User: Which surface of the target, a DUF2787 domain-containing protein from Gammaproteobacteria, does this nanobody cover?

Target: MNRKMTIHQSGLRLSVSQAFLNILYDVLPPHPDIPSATLIHFRDPKYTAEQGGFHPVEIRLLSRPDGWHFDYLTDFSYVGGPWPELEKELDISWRHPYVWHYLMGDIDAEEGSALFELWQRNFIRYWKMKIYTVSVHQER

Starting nanobody: QLQLVESGGGLVQAGGSMRLSCAASGSISKYYMGWHRQAPGKQRELVAAIHGDDPYYDDSVKGRFTISRDNTKNTVYLQMNSLKVEDTAVYYCARVSGSLLTFDYWGQGTQVTVSS

The predicted pose of the binder on its target:
Amino acid sequence: MNRKMTIHQSGLRLSVSQAFLNILYDVLPPHPDIPSATLIHFRDPKYTAEQGGFHPVEIRLLSRPDGWHFDYLTDFSYVGGPWPELEKELDISWRHPYVWHYLMGDIDAEEGSALFELWQRNFIRYWKMKIYTVSVHQER
Amino acid sequence: QLQLVESGGGLVQAGGSMRLSCAASGSISKYYMGWHRQAPGKQRELVAAIHGDDPYYDDSVKGRFTISRDNTKNTVYLQMNSLKVEDTAVYYCARVSGSLLTFDYWGQGTQVTVSS
């Protein structure tokens, strides 16, 4: 297990569970030597507007000399209308920073951390049930 | 809206079996349907789900519980075998929304009590 490079927060200090971090460590590629970004997508290939399913997740991490740093975490849902499209549902940016939810708007750090704890609990459970297909893309 | 009614719970000895049923007021054929449970003092947790013929199980119940459905009766089943005292909980049927923050529709639940 080559986990010498840990995941850090900058800009926001949210409650992040070790179980959630362990999932990210399991799917991340080796930490690159040069600064880069890595996008991780978790998706249920059966999710459609008509049938429902598990909402997709995108997480962007930046590589730094001291390890990985959260950039953003976003999940998406189909929004109603004649042509449903995936739109942001929960959106967390460590860099700007903000926590935002499409029904609540901007959320302060205390309430945002509580919401993110619930989010992580559900995500971990869906991960353990093997719902997600995972893809990882490194940006230059 | 969709109504879900659970039945089949009760008292059972450890090692025993029980089958829960969830009758839906409408078609369930195209939805992810699931069973959750809530043990005393604990949060509600997803135990099993099914979409089409593809079941999903929490590790704590794999090999012991089987989720299935009968689309002609709009009914979802949870067959529970080799029951343990830690399976004691209220079991809820739900349409699994897949939302990371909430579920859409719930039944009232059915109590399962496993005695040693």

Expert: It covers the target's loop from D44 to H55 and a helical face bearing W119, R125 and Y126. Numbering is sequential along each chain, with no antibody scheme. All structures and effects on binding are computed from a model's assessment of the interface, not measured.

User: What does S97→Y + L101→P do in CDR3?

Expert: The modelled interface deteriorates. Binder S97 grazed the target loop, while L101 lay against target L115 and W119. The mutant cannot be placed reliably, so distortion by proline is only a guess.

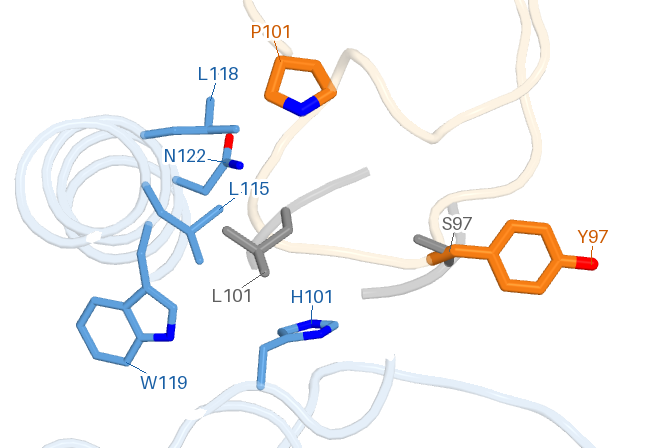
S97→Y + L101→P overlaid on the earlier pose near target L115 and W119, with old side chains gray, new ones orange and target residues blue. Each close-up shows one of several predicted models, with close polar atoms joined by dashes; only those that persist from model to model count as bonds in the text.

User: And G98→S + T102→S?

Expert: This pair is predicted to destabilize the complex severely. Binder G98 shared a backbone hydrogen bond with target H55, and T102 had no consistent partner. No dependable pose emerges, and neither edit can be singled out.

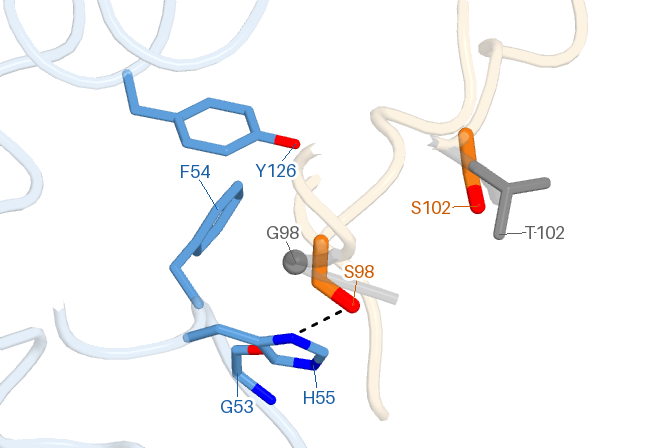
G98→S + T102→S beside target G53, F54, H55 and Y126.

User: What about S97→G?

Expert: The modelled interface deteriorates. Serine's light touch on target G53 and H55 disappears, and binder Y32 loses its hydrogen bond to target D44. Glycine may leave CDR3 too flexible.

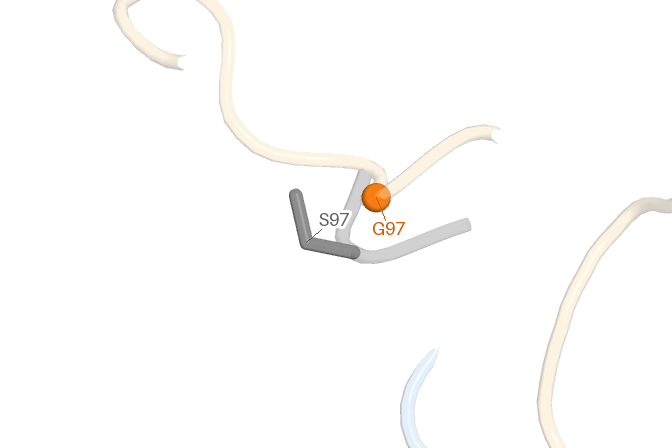
S97→G, with no target residue near enough to draw.

User: How does V96→I + L100→V fare?

Expert: The modelled interface improves, making this mutant the incumbent, the design that new edits build on. Binder I96 keeps target F54 and adds packing and a backbone hydrogen bond with G53. Binder V100 touches target L118 and W119, giving up leucine's reach to D75, N122, F123 and Y126. A closer hold on the loop may outweigh that loss.

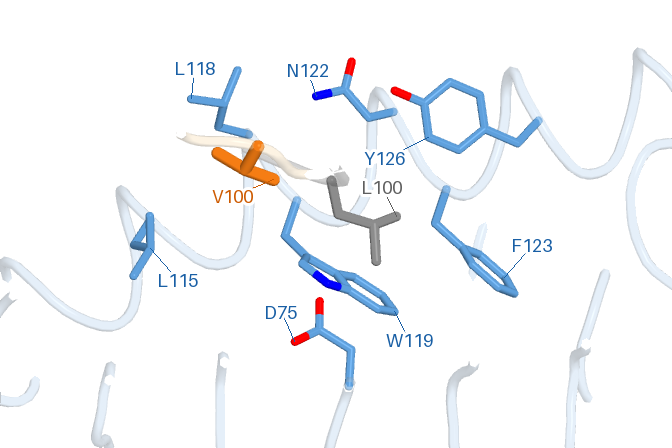
L100→V among target L118, W119, N122 and Y126.

User: What happens with R95→Q + G98→F?

Expert: Strong destabilization is predicted. Binder R95 brushed target E50, and G98 skimmed the target loop and Y126. Phenylalanine might crowd that spot, but there is no trustworthy pose to check.

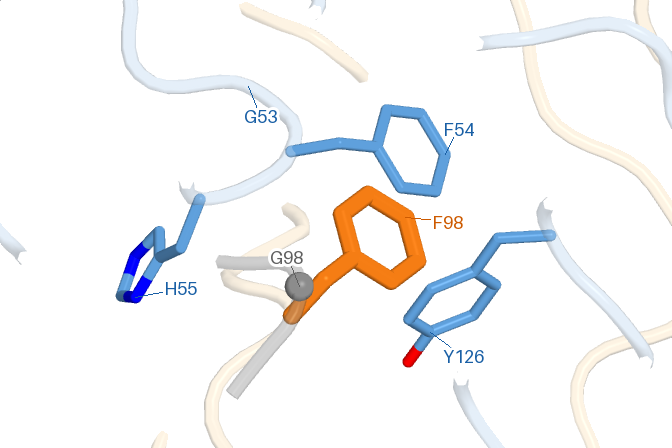
G98→F near target G53, F54, H55 and Y126.

User: And Y32→W + T102→I?

Expert: The modelled interface deteriorates sharply. In CDR1, Y32 lay along the target loop, bonded to the Q51 backbone. Tryptophan keeps target F54 but meets M129 and I131 in a shifted pose, perhaps because it is too bulky. Binder position 102 loses a faint contact with target L103.

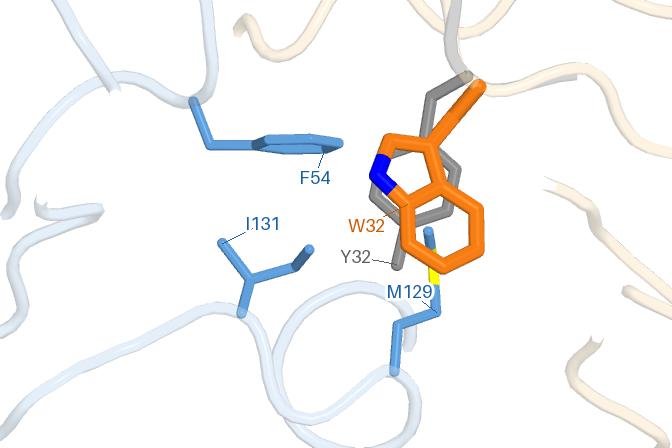
Y32→W by target F54, M129 and I131, with the old binder overlaid on the new pose.

User: What about Y31→L + S97→N?

Expert: This mutant is predicted to stabilize the complex and becomes the incumbent. Binder L31 only grazes target Q51, where tyrosine packed, and N97 lacks the backbone hydrogen bond that S97 had with target H55. These contacts do not explain the gain.

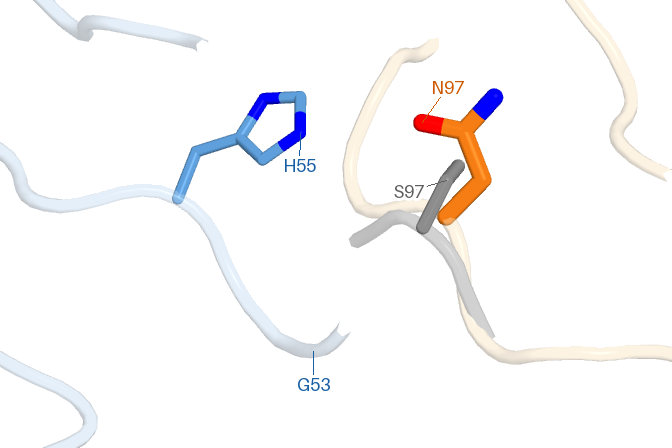
S97→N next to target G53 and H55.

User: What does G98→K do?

Expert: The modelled interface deteriorates. Lysine leans on target F54 and Y126, but glycine's backbone bond to target G53 is gone. Confining a long, charged side chain between rings may be costly.

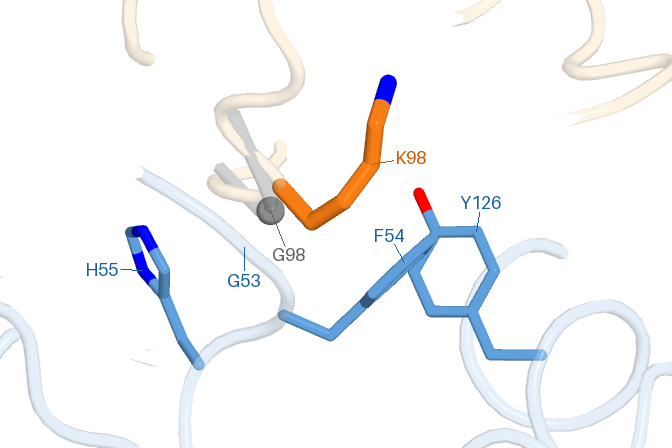
G98→K with target G53, F54, H55 and Y126.

User: And Y32→H + D58→L?

Expert: Together they are predicted to destabilize the complex. Histidine keeps the backbone bond to target Q51 but leaves F54. In CDR2, leucine touches target R125 without replacing aspartate's salt bridge, a plausible cost.

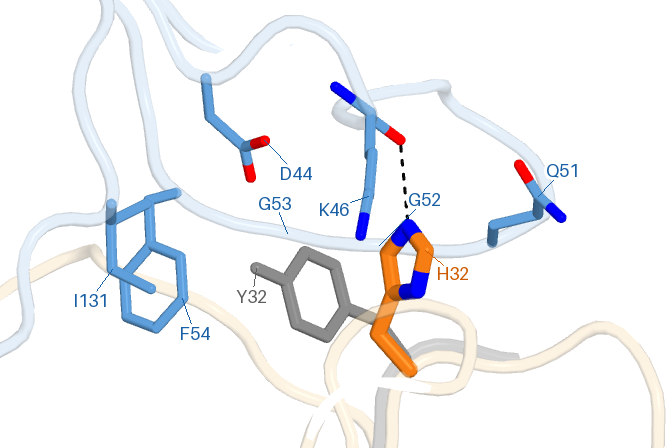
Y32→H near target K46, Q51, G52 and F54.

User: How about D54→I + R95→G?

Expert: The modelled interface deteriorates greatly. The edits remove the acid that paired with target K46 and the arginine that hydrogen-bonded to the backbone of target A49 and E50. Either loss could matter, and the mutant's placement is uncertain.

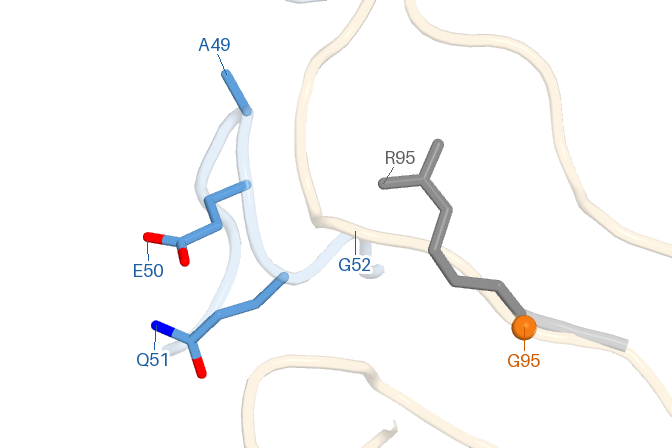
R95→G overlaid on the earlier pose, beside target A49, E50, Q51 and G52.

User: What comes of G98→Y + L101→M?

Expert: The complex is predicted to be strongly destabilized. Tyrosine retains the bond to target G53 and adds packing on F54 and Y126, while methionine keeps target L115 but loses target H101. The contacts do not clearly account for so large a drop.

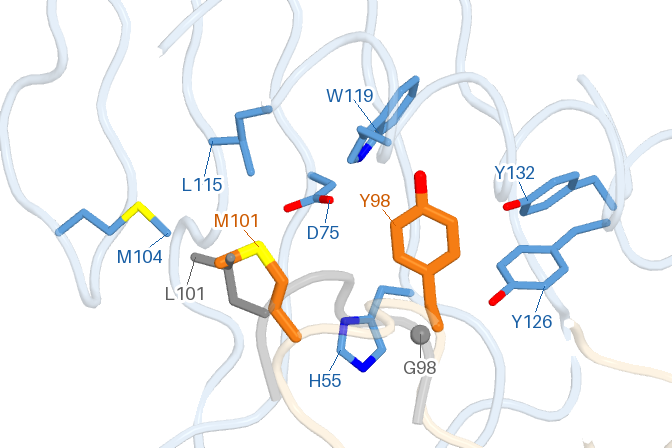
G98→Y + L101→M among target H55, M104, L115 and Y126.

User: And V100→L alone?

Expert: The modelled interface deteriorates steeply. Leucine regains its broad contact with target D75, F123 and Y126, but binder I96 stops packing on target G53 and binder S99 loses its bond to target E89. Seating the longer side chain may pull CDR3 away from better contacts.

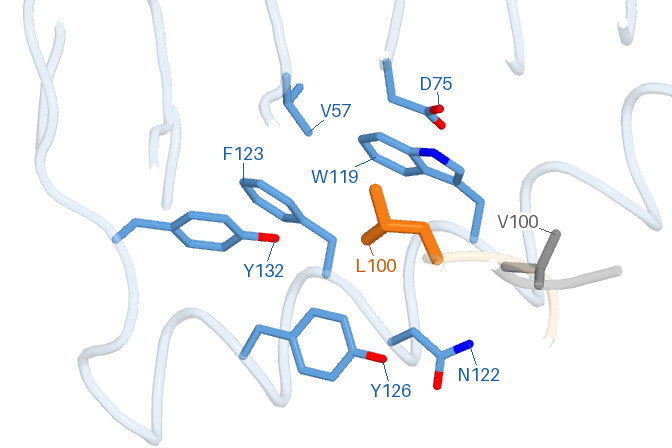
V100→L near target D75, W119, F123 and Y126, with the old binder overlaid on the new pose.

User: What about Y32→Q?

Expert: The modelled interface holds about level, and the incumbent stays. Glutamine gives up target D44 and F54 but preserves the backbone bond to Q51 and packing on G52 and G53. An aromatic ring seems dispensable here.

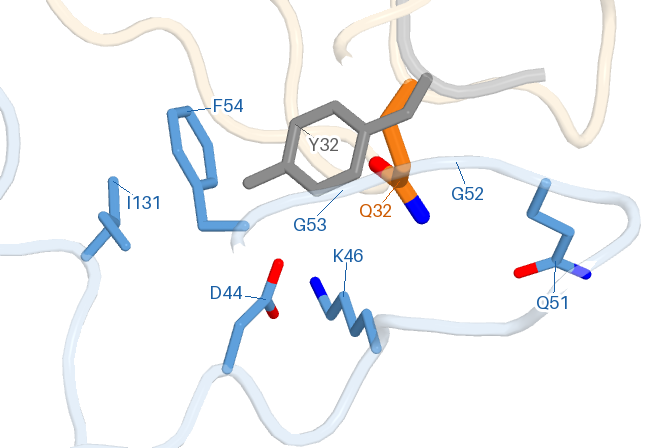
Y32→Q along target Q51, G52, G53 and F54.

User: How does H51→Q + G98→Y fare?

Expert: It is predicted to destabilize the complex. Like histidine, the binder's new glutamine touches target K46 and hydrogen-bonds to target Q51, though it no longer packs on the latter. Tyrosine adds contacts with target F54 and H55, so the cause is unclear.

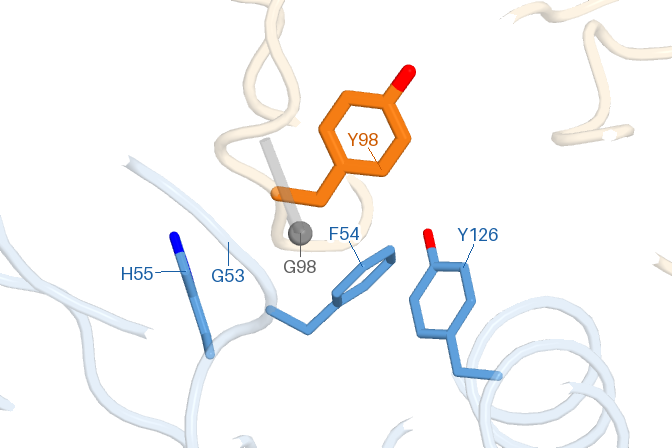
G98→Y beside target G53, F54, H55 and Y126.

User: And L31→Y + V100→L?

Expert: The modelled interface deteriorates badly. Either residue at binder position 31 merely skims target Q51. Leucine again reaches target F123 and Y126, while binder Y32 and I96 lose their backbone bonds to the loop. Given its effect alone, V100→L is the likelier cause.

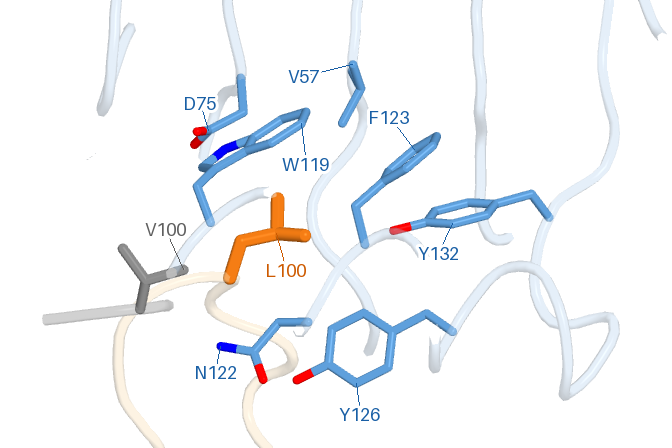
V100→L by target W119, N122, F123 and Y126, with the old binder overlaid on the new pose.

User: What does R95→Y + V100→M do?

Expert: A large destabilization is predicted. Tyrosine loses arginine's bonds to target A49 and E50, and methionine extends beyond valine's reach to target D75, F123 and Y126. The pose shifts and binder Y32 sheds loop contacts; either edit could contribute.

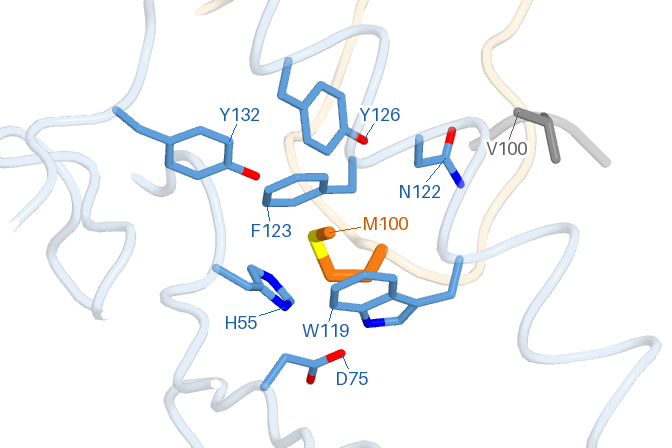
V100→M among target H55, D75, W119 and Y126, with the old binder overlaid on the new pose.

User: What about G98→S alone?

Expert: The modelled interface improves, giving a new incumbent. Where glycine bonded to target G53, serine rests against F54 and Y126 and hydrogen-bonds to the H55 backbone. A small polar group appears to fit, so the earlier result with this edit may reflect T102→S or the different surrounding sequence.

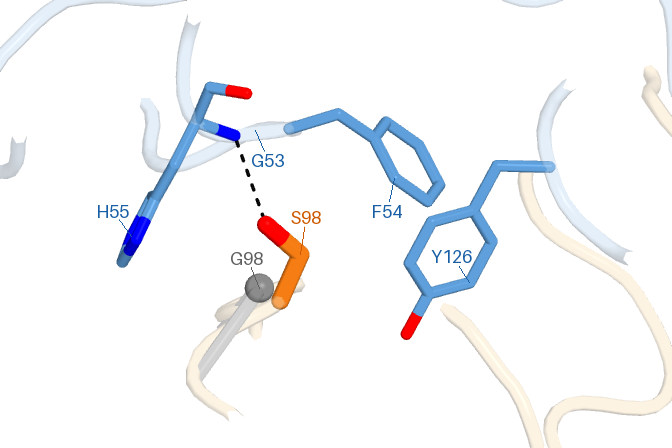
G98→S with target G53, F54, H55 and Y126.

User: Which design comes out best overall?

Expert: The one carrying Y31→L + V96→I + S97→N + G98→S + L100→V. Its interface is confidently modelled and greatly improved over the start.

Final nanobody: QLQLVESGGGLVQAGGSMRLSCAASGSISKLYMGWHRQAPGKQRELVAAIHGDDPYYDDSVKGRFTISRDNTKNTVYLQMNSLKVEDTAVYYCARINSSVLTFDYWGQGTQVTVSS

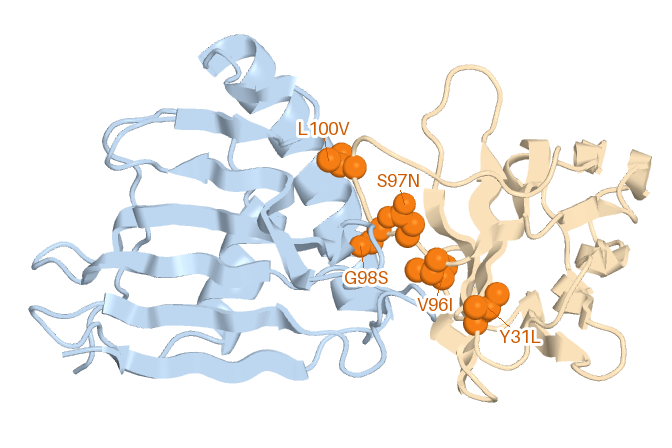
The whole final complex, with the target pale blue, the binder pale orange and side chains that differ from the start as orange spheres.

User: What does this target want from a binder?

Expert: The predictions favor a close hold on the target loop, largely through its backbone. Binder R95 bonds to target A49 and E50, binder I96 to target G53, and tyrosine or glutamine at binder position 32 to target Q51. They also favor a small polar serine at 98 and a compact valine at 100, with binder L101 covering target H101, M104 and L115.

Around this core, binder L46 meets target F54, Y126 and M129, and acids match positive charges: binder D54 with target K46, and binder E45 and D58 with target R125. No edit tests these in isolation.

The predictions disfavor glycine at 97, lysine at 98 and leucine at 100, despite leucine's wider contacts. Aromatics at 98, tryptophan at 32 and replacing R95, L101, D54 or D58 also look risky, though that evidence comes only from paired edits.